A minibinder against a DUF4827 domain from Prevotellaceae

The surface covered by the binder lay mostly on loops of the target, a DUF4827 domain-containing protein from Prevotellaceae. It mixed exposed hydrophobic side chains with charged and polar ones, and a 69-residue minibinder met it with strands and connecting loops. All structures and outcomes described here were computed, and no affinity was measured.

Target sequence: MKKLLFSLFLLAGALLWQSCSKYETYADQVETERNAINNYITKQKIKVISESDFKANDFKTDTASNEYVLFESSGVYMQIVRKGSGSKIEQGKTMDILCRFSERNLLTDSIELSSFHPRFVAWVDKMGVTNTSGTFTASFNGNNGLMYRARQRTNGTSVPSGWLTPFTYILLDRLSSSKDAGARVRLIVPHDRGHGAAIKSVTPYFYELELSKAK

Starting binder sequence: MKKIKRRTIKIKYKNDELGDPVELEVEVYEDDNGIQYVKITTPDGAIAFFPLASASKELQEAIRKVLNE

Predicted complex (target, then binder):
């Protein structure tokens, strides 16, 4: 009797300790996120430029000096590796966009998903992207996308809002054997501009995206 | 400069995890050292290029099967 009661007390104490360890505040998690982003910026020798500098430089980021523009309103950092060719998404129009990506968790410094990886090359995301007076919205509208399938339970058809940042600046075209590379961008995406699981876990992600017009 | 051989084939490929079968168009290239590369095209027009040996086992088998027929 006393041994059983003592064991239940120890088990209850252990559960309380687990509970206490999970009381990290949201502010603590956001600070951890900010530190992870800043550590990545330092480690990768990223040169951060302002939106005004980006505009003054004809909306270019110098890849040789590893320049990223910081969009202050969203907290997204962007580098345009290849601007692409073809056209922008016109005002009032929806364009079907193909996306390959790699997704690096900046808290663990590990790639979690990549449709550049040969295992997943057939799992390309397709999204309908709409331009409403310079504001972009999107949803996944293909069944075989890696982001869609891997994150569906927590994300549904929602495209991470940080992924929409490039569409003001890049050009989109269909790929072919003679033009087999699309627009290419790198993004540092804070949790609130990520997918649903990133939001819940306060996790920043580094993305490389390759974007092209669907057939 | 690498020597390139090109062969275009169509395969139906299915990854067992979540995928429906997809028809891929595959171009096979070979360099001067005999290393094979593949360029795949999906029905929606996505393209990827990678060493054949780095592909998943299922994809390698599907491509090699058609190349040997």
């Amino acid at each position: 009797m006393k041994k059983l009661l003592f064991s239940l007390f120890l088990l209850a104490g252990a559960l309380l300790w687990q509970s206490c360890s999970k009381y990290e505040t949201y502010a603590d998690q956001v600070e951890t996120e900010r530190n992870a982003i800043n550590n990545y910026i330092t480690k990768q020798k990223i040169k951060v430029i302002s939106e005004s500098d980006f505009k003054a430089n004809d909306f270019k980021t110098d890849t040789a000096s590893n320049e990223y523009v910081l969009f202050e309103s969203s907290g997204v950092y962007m580098q345009i590796v290849r601007k692409g060719s073809g056209s922008k998404i016109e005002q009032g129009k929806t364009m079907d966009i193909l996306c390959r990506f790699s997704e690096r968790n900046l808290l663990t410094d590990s790639i979690e998903l990549s449709s550049f990886h040969p295992r997943f090359v057939a799992w390309v995301d397709k999204m309908g992207v709409t331009n409403t007076s310079g504001t972009f919205t999107a949803s996944f509208n293909g069944n075989n996308g890696l982001m869609y399938r891997a994150r569906q339970r927590t994300n549904g058809t929602s495209v991470p809002s940080g992924w929409l940042t490039p569409f003001t600046y890049i050009l989109l075209d269909r790929l072919s054997s003679s033009k087999d590379a699309g627009a290419r961008v790198r993004l540092i995406v804070p949790h609130d501009r990520g997918h649903g699981a990133a939001i819940k876990s306060v996790t920043p992600y580094f993305y490389e995206l390759e974007l092209s017009k669907a057939k | 400069m690498k020597k390139i051989k090109r062969r275009t084939i169509k395969i139906k490929y299915k990854n067992d995890e979540l995928g429906d079968p997809v028809e891929l168009e595959v171009e096979v290239y070979e360099d001067d050292n005999g290393i094979q590369y593949v360029k795949i095209t999906t029905p929606d027009g996505a393209i990827a290029f990678f060493p054949l040996a780095s592909a998943s086992k299922e994809l390698q088998e599907a491509i090699r099967k058609v190349l040997n027929e």

In the starting model, binder residues I40, A46, A48 and F50 lay against a nonpolar patch formed by the target's P118, V121 and V124. The binder loop carrying N15, E17 and L18 covered the target's W123, while binder residues K39 and D44 formed salt bridges with the target's D180 and K126. Every edit below was to the binder, and every residue numbered above 69 belongs to the target.

Trial 1, I47Q, gave a predicted loss against the starting design. On the binder's fourth strand, I47 had rested against the target's L175, S176 and D180. Glutamine kept the backbone hydrogen bond to R100 but retained only L175 among those packing partners. The binder's E27 also lost its hydrogen bond to S177, and K39 its salt bridge. A polar amide probably supported this target loop less well than a branched hydrocarbon.

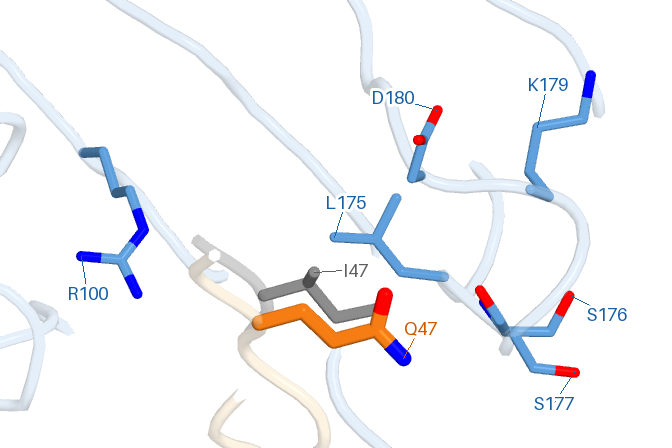
I47Q near target residues R100, L175, S176 and D180, with the old side chain gray, the new one orange and the target blue. Throughout, dashed lines are the polar contacts of just the one model drawn; the text goes by what most predictions agree on, which may be fewer bonds.

Trial 2 made N15D+G45S+F50D, and the result was a large predicted loss, with no reliable placement of the binder. N15 had touched the target's W123, G45 had grazed L98, L175 and K215, and F50 had covered P118 and V121. Putting a carboxylate against that nonpolar pair was a plausible cause, though the edits were not separated.

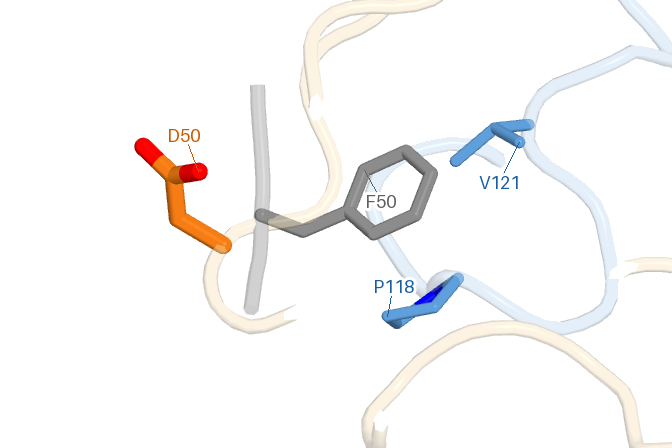
F50D laid onto the earlier design's pose, beside target residues P118 and V121.

In trial 3, D20N+K39R+D44T brought a large predicted loss and again left the binding mode uncertain. D20 had only brushed the target's N144, whereas K39 had paired with D180. D44 had touched L98, paired with K126 and made a backbone hydrogen bond with K215. Threonine removed the charge facing K126 and arginine reshaped the one facing D180, so either could have contributed.

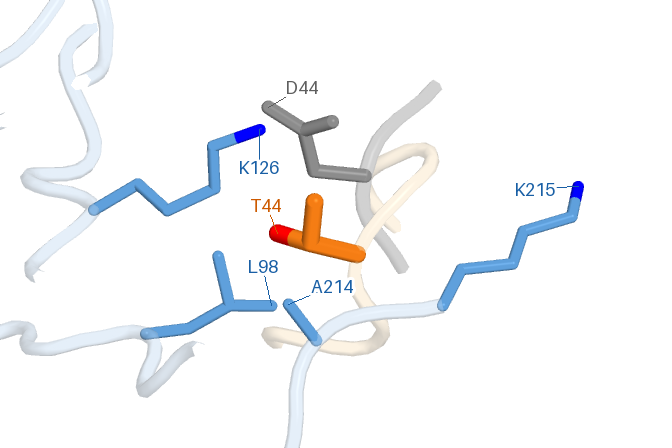
D44T laid onto the earlier design's pose, among target residues L98, K126, A214 and K215.

Trial 4 combined E17F+I40E+S54M, for a large predicted loss. F17 still lay against the target's W123 and made a backbone hydrogen bond to R149, but the glutamate's salt bridge with R119 was gone. On the third strand, E40 scarcely reached V121, where isoleucine had been seated. M54 touched P118 as serine had. Losing an ion pair and placing a charge by the nonpolar patch may both have been costly.

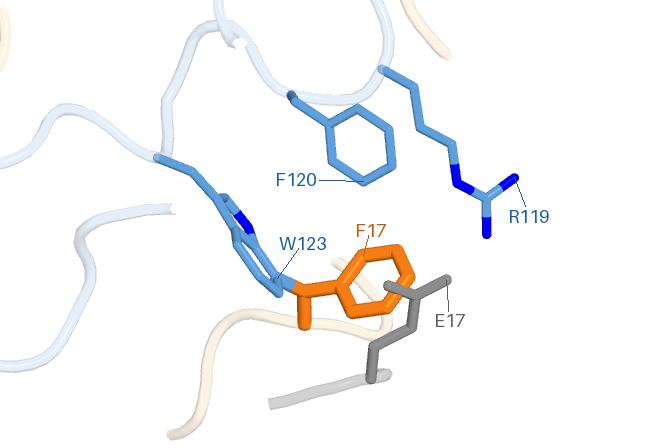
E17F beside target residues R119, F120 and W123.

Trial 5, N15D+F49L+S54D, produced a predicted gain and became the best design so far. D15 exchanged the asparagine's contact with the target's W123 for a salt bridge with R119, and the backbones of binder residues G19 and D20 gained hydrogen bonds to N144. Position 49 had no steady target contact before or after, and position 54 stayed against P118. The added ion pair was an attractive explanation, but it was not tested alone. N15D was, at least, tolerated apart from its companions of trial 2.

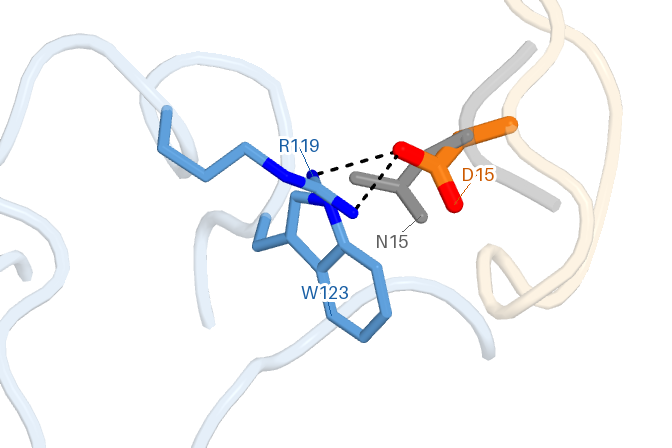
N15D beside target residues R119 and W123.

Trial 6 added G19P, a further predicted gain that was carried forward. The glycine's backbone hydrogen bond to the target's N144 gave way to contacts between the proline and N143 and R149. The binder's D15 now touched W123 and hydrogen bonded to it, although E17 lost a backbone hydrogen bond to R149 and A48 eased away from V121. Proline restricts the backbone, and it may have held this loop in a shape suited to the target.

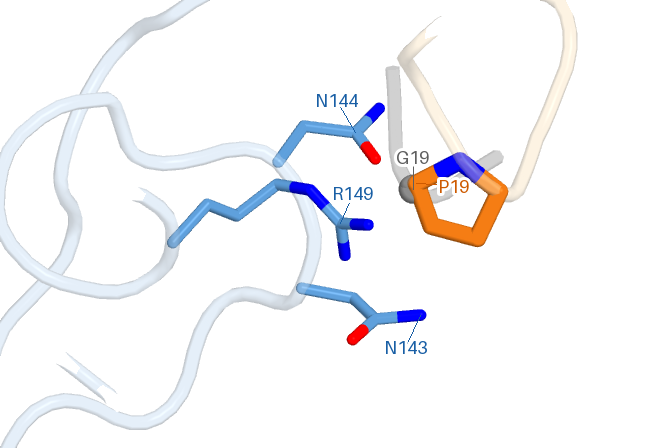
G19P among target residues N143, N144 and R149.

With I47M, trial 7 showed a predicted loss against the best design so far. Methionine kept the isoleucine's contacts with the target's R100, L175, S176 and D180. However, the binder's E27 and K39 lost their hydrogen bonds to S177, and D15 lost its bond to W123. Hydrophobicity alone appeared insufficient here, and the stiffer, branched isoleucine may have positioned the neighbouring groups better.

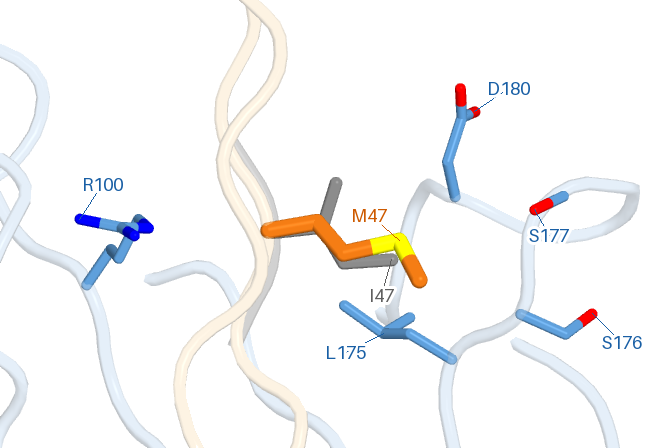
I47M among target residues R100, L175, S176, S177 and D180.

Trial 8 tried I47E and incurred a large predicted loss. Only the backbone hydrogen bond to the target's R100 survived at this position, and the binder's hydrogen bonds to S177 and W123 again disappeared. Glutamate brought a negative charge close to the target's D180 and the nonpolar L175, which probably explained why it cost more than glutamine or methionine had.

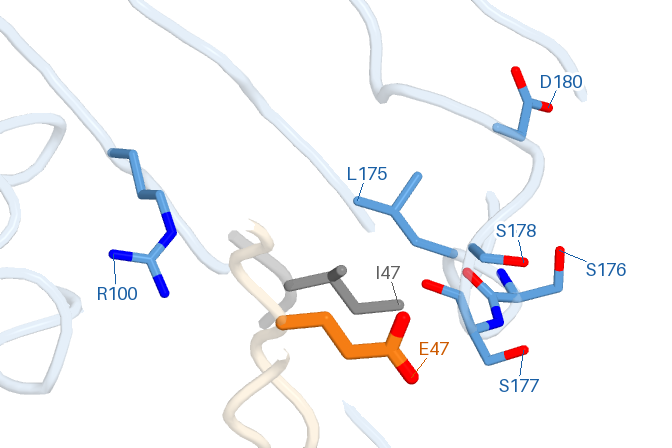
I47E among target residues R100, L175, S176, S177 and D180.

The edit in trial 9 was V22H, and its predicted loss was large. On the second strand, valine had only skimmed the target's A122 and N144. Histidine lay against N144 and hydrogen bonded to it and to R149, but the binder's D15 lost its hold on W123, and Y13 shifted from A122 to W123. The larger polar ring may have disturbed the neighbouring loop by more than its new bonds repaid.

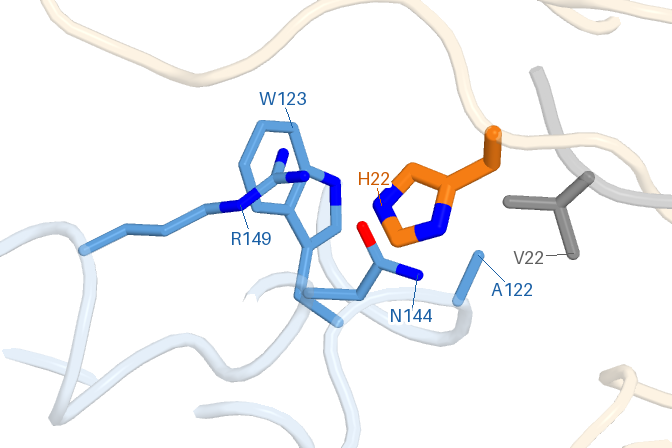
V22H among target residues A122, W123, N144 and R149.

Trial 10, D15E+K39R+A46R, ended in a large predicted loss without a dependable model of the complex. D15 had engaged the target's R119 and W123, K39 had engaged D180 and the backbone of S177, and A46 had sat against V124. The first two edits kept their charges but changed their reach, while the third put a long cation in place of a methyl group. Their effects could not be told apart.

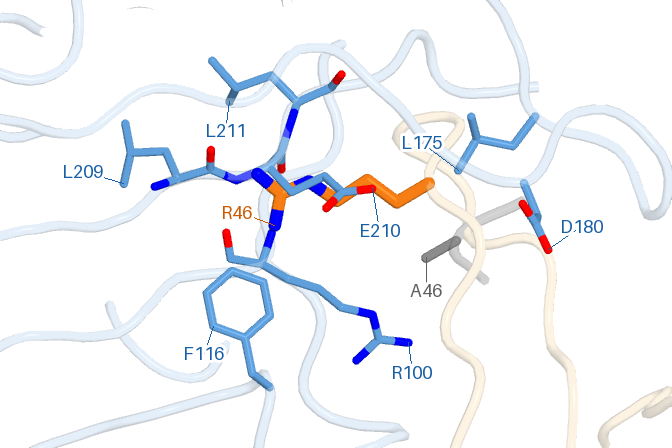
A46R laid onto the earlier design's pose, with target residues including R100, F116, L175 and E210.

Trial 11 made A46V alone, and a large predicted loss followed. Alanine on the fourth strand had fitted against the target's V124, but with valine the binder could no longer be placed with confidence. Since the side chain remained nonpolar, the likely problem was lack of room for a branched residue. Crowding might also have contributed with arginine in trial 10.

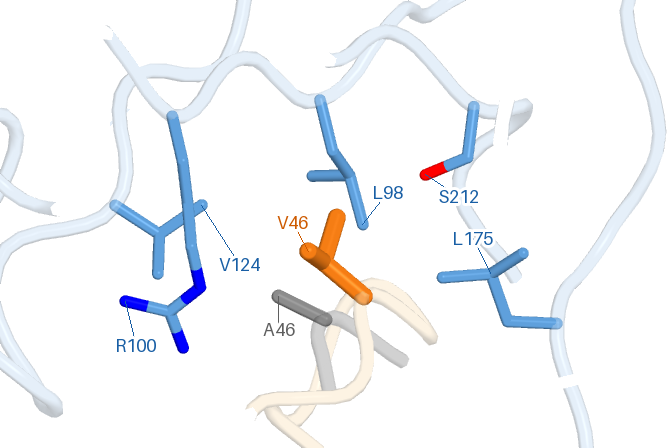
A46V laid onto the earlier design's pose, among target residues L98, R100, V124 and L175.

In trial 12, F50L led to a predicted loss. Leucine still met the target's P118 and V121. In the binder's loop, D15 lost its hydrogen bond to W123 and E17 moved off that ring, while regaining its backbone bond to R149. Aromatic rings often stack well against proline, and the broader phenylalanine probably covered this patch better.

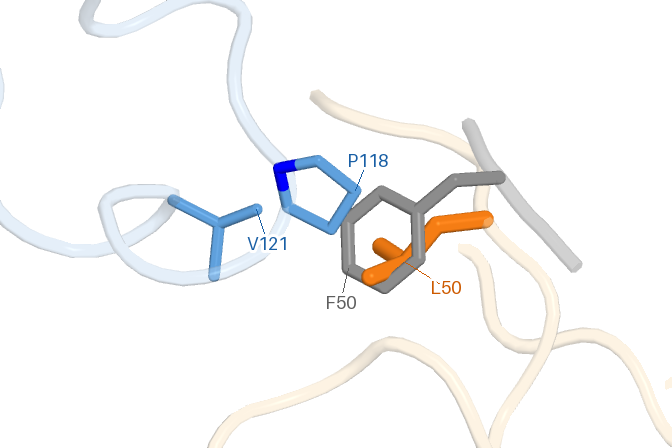
F50L beside target residues P118 and V121.

Trial 13, L18V, also registered a predicted loss. Leucine had spanned the target's W123 and N144, whereas the shorter valine reached only W123. The binder's P19 lost contact with N143, and D15 its hydrogen bond to W123. The length of leucine seemed to help seat the whole loop.

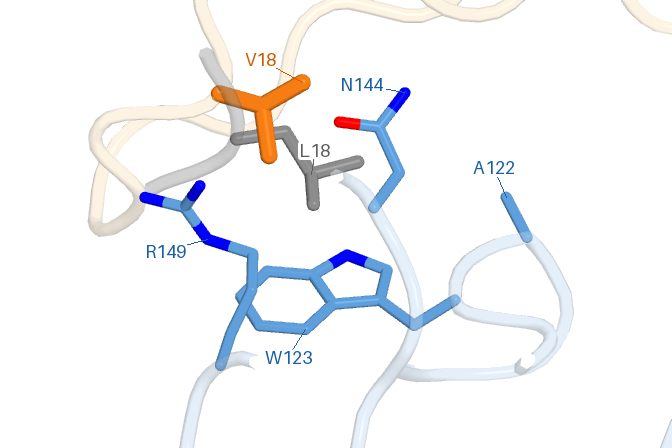
L18V among target residues A122, W123, N144 and R149.

For D44Y, in trial 14, the predicted loss was large, and no trustworthy binding mode emerged. Aspartate had lain against the target's L98 and K126, pairing with the lysine while its backbone bonded to K215. Tyrosine removed the charge and added bulk. Together with the trial containing D44T, this suggested a preference for a compact acidic residue.

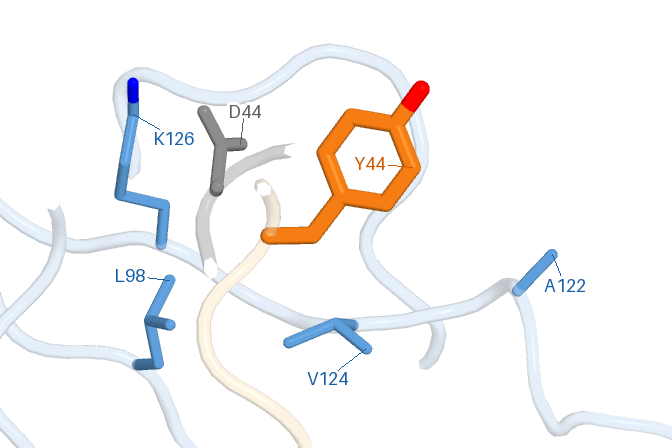
D44Y laid onto the earlier design's pose, among target residues L98, A122, V124 and K126.

Trial 15 introduced A48M, which earned a predicted gain and became the best design so far. Alanine on the fourth strand had made only glancing contact with the target's R100 and V121. Methionine settled against both and extended to F116 and H117, apparently filling unused space with its flexible nonpolar chain. The binder's loop also adjusted, as E17 and L18 engaged R149 and P19 left N143 and R149.

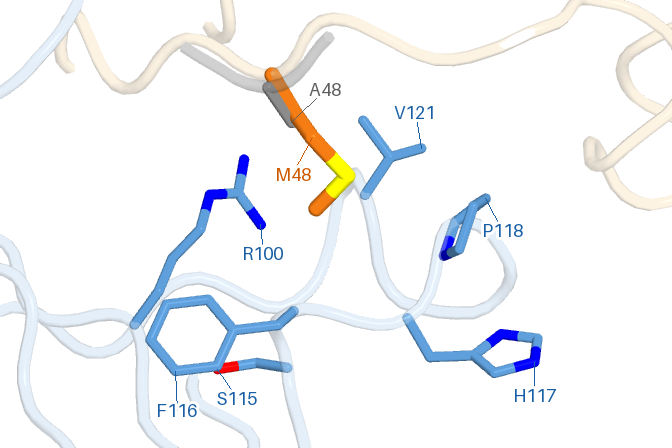
A48M among target residues R100, F116, H117 and V121.

Trial 16, Y29F, returned a predicted loss. The tyrosine on the second strand had lightly touched the target's S177, and without the hydroxyl no steady contact remained. Farther away, the binder's D15 and E17 lost hydrogen bonds to W123 and R149, while P19 gained contacts with N143 and N144. So faint a local contact did not readily explain the result.

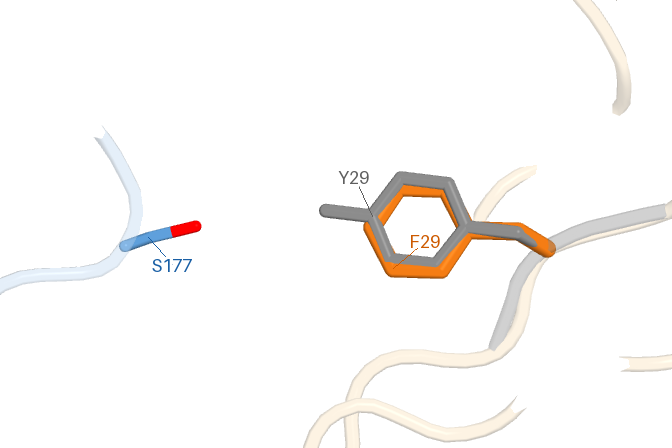
Y29F beside target residue S177.

Trial 17 joined I40V+A46W+L59M, with a large predicted loss. V40 kept the isoleucine's contact with the target's V121, and M59, in the binder's helix, reached that residue more fully than leucine had. W46 extended beyond V124 to L98, C99, R100, L175 and E210, yet the binder's K39 no longer rested against D180 and D15 lost its bond to W123. Crowding at position 46 would agree with A46V, although tryptophan was not tested alone.

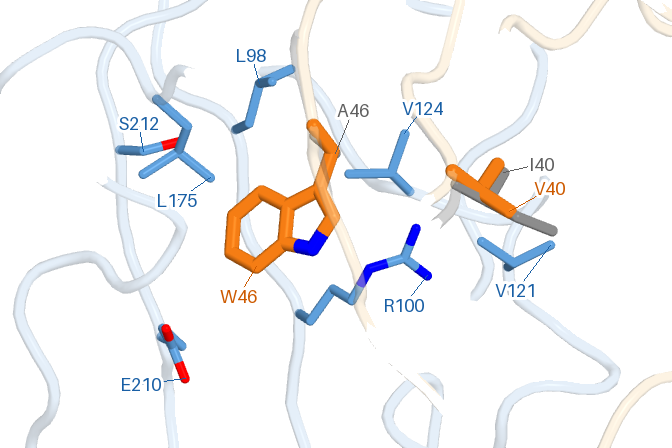
A46W and I40V, with target residues including L98, R100, V121, V124 and L175.

The best design overall was that of trial 15, carrying N15D+G19P+A48M+F49L+S54D. It showed a large predicted gain over the start, and its interface was modelled with confidence.

Final binder sequence: MKKIKRRTIKIKYKDDELPDPVELEVEVYEDDNGIQYVKITTPDGAIMLFPLADASKELQEAIRKVLNE

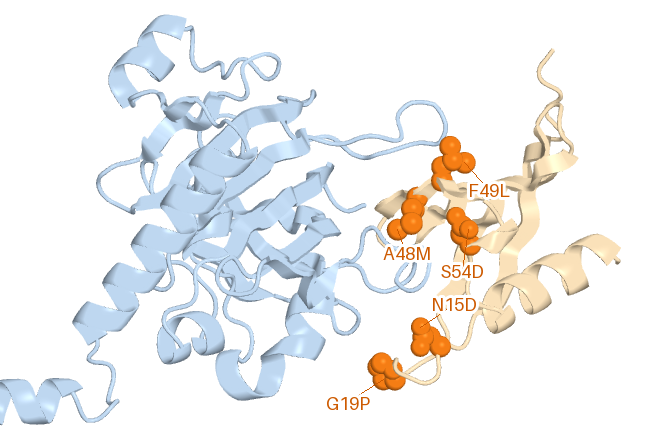
The whole final complex, with the target pale blue, the binder pale orange and the side chains that differ from the start as orange spheres.

The predictions favored a binder whose fourth strand matched the target closely in size and shape: a small alanine at 46 against V124, a branched isoleucine at 47 against L175, S176 and D180, a long nonpolar methionine at 48 reaching F116 and H117, and an aromatic ring at 50 over P118 and V121. In the loop over the target's W123, they favored leucine at 18, proline at 19 and, on evidence from combined edits, acidic residues at 15 and 17 facing R119. The binder's D44 paired with K126, and its K39 and E27 held the target loop bearing S177 and D180, although K39 was never changed alone and E27 was never changed at all.

The predictions disfavored added bulk at 46, polar or acidic side chains at 47, smaller ones at 18 and 50, histidine at 22, and removal of the aspartate at 44 or the hydroxyl at 29. Extra contacts accompanied a gain at position 48, where there appeared to be room, but not at 22 or 46, where contacts elsewhere gave way.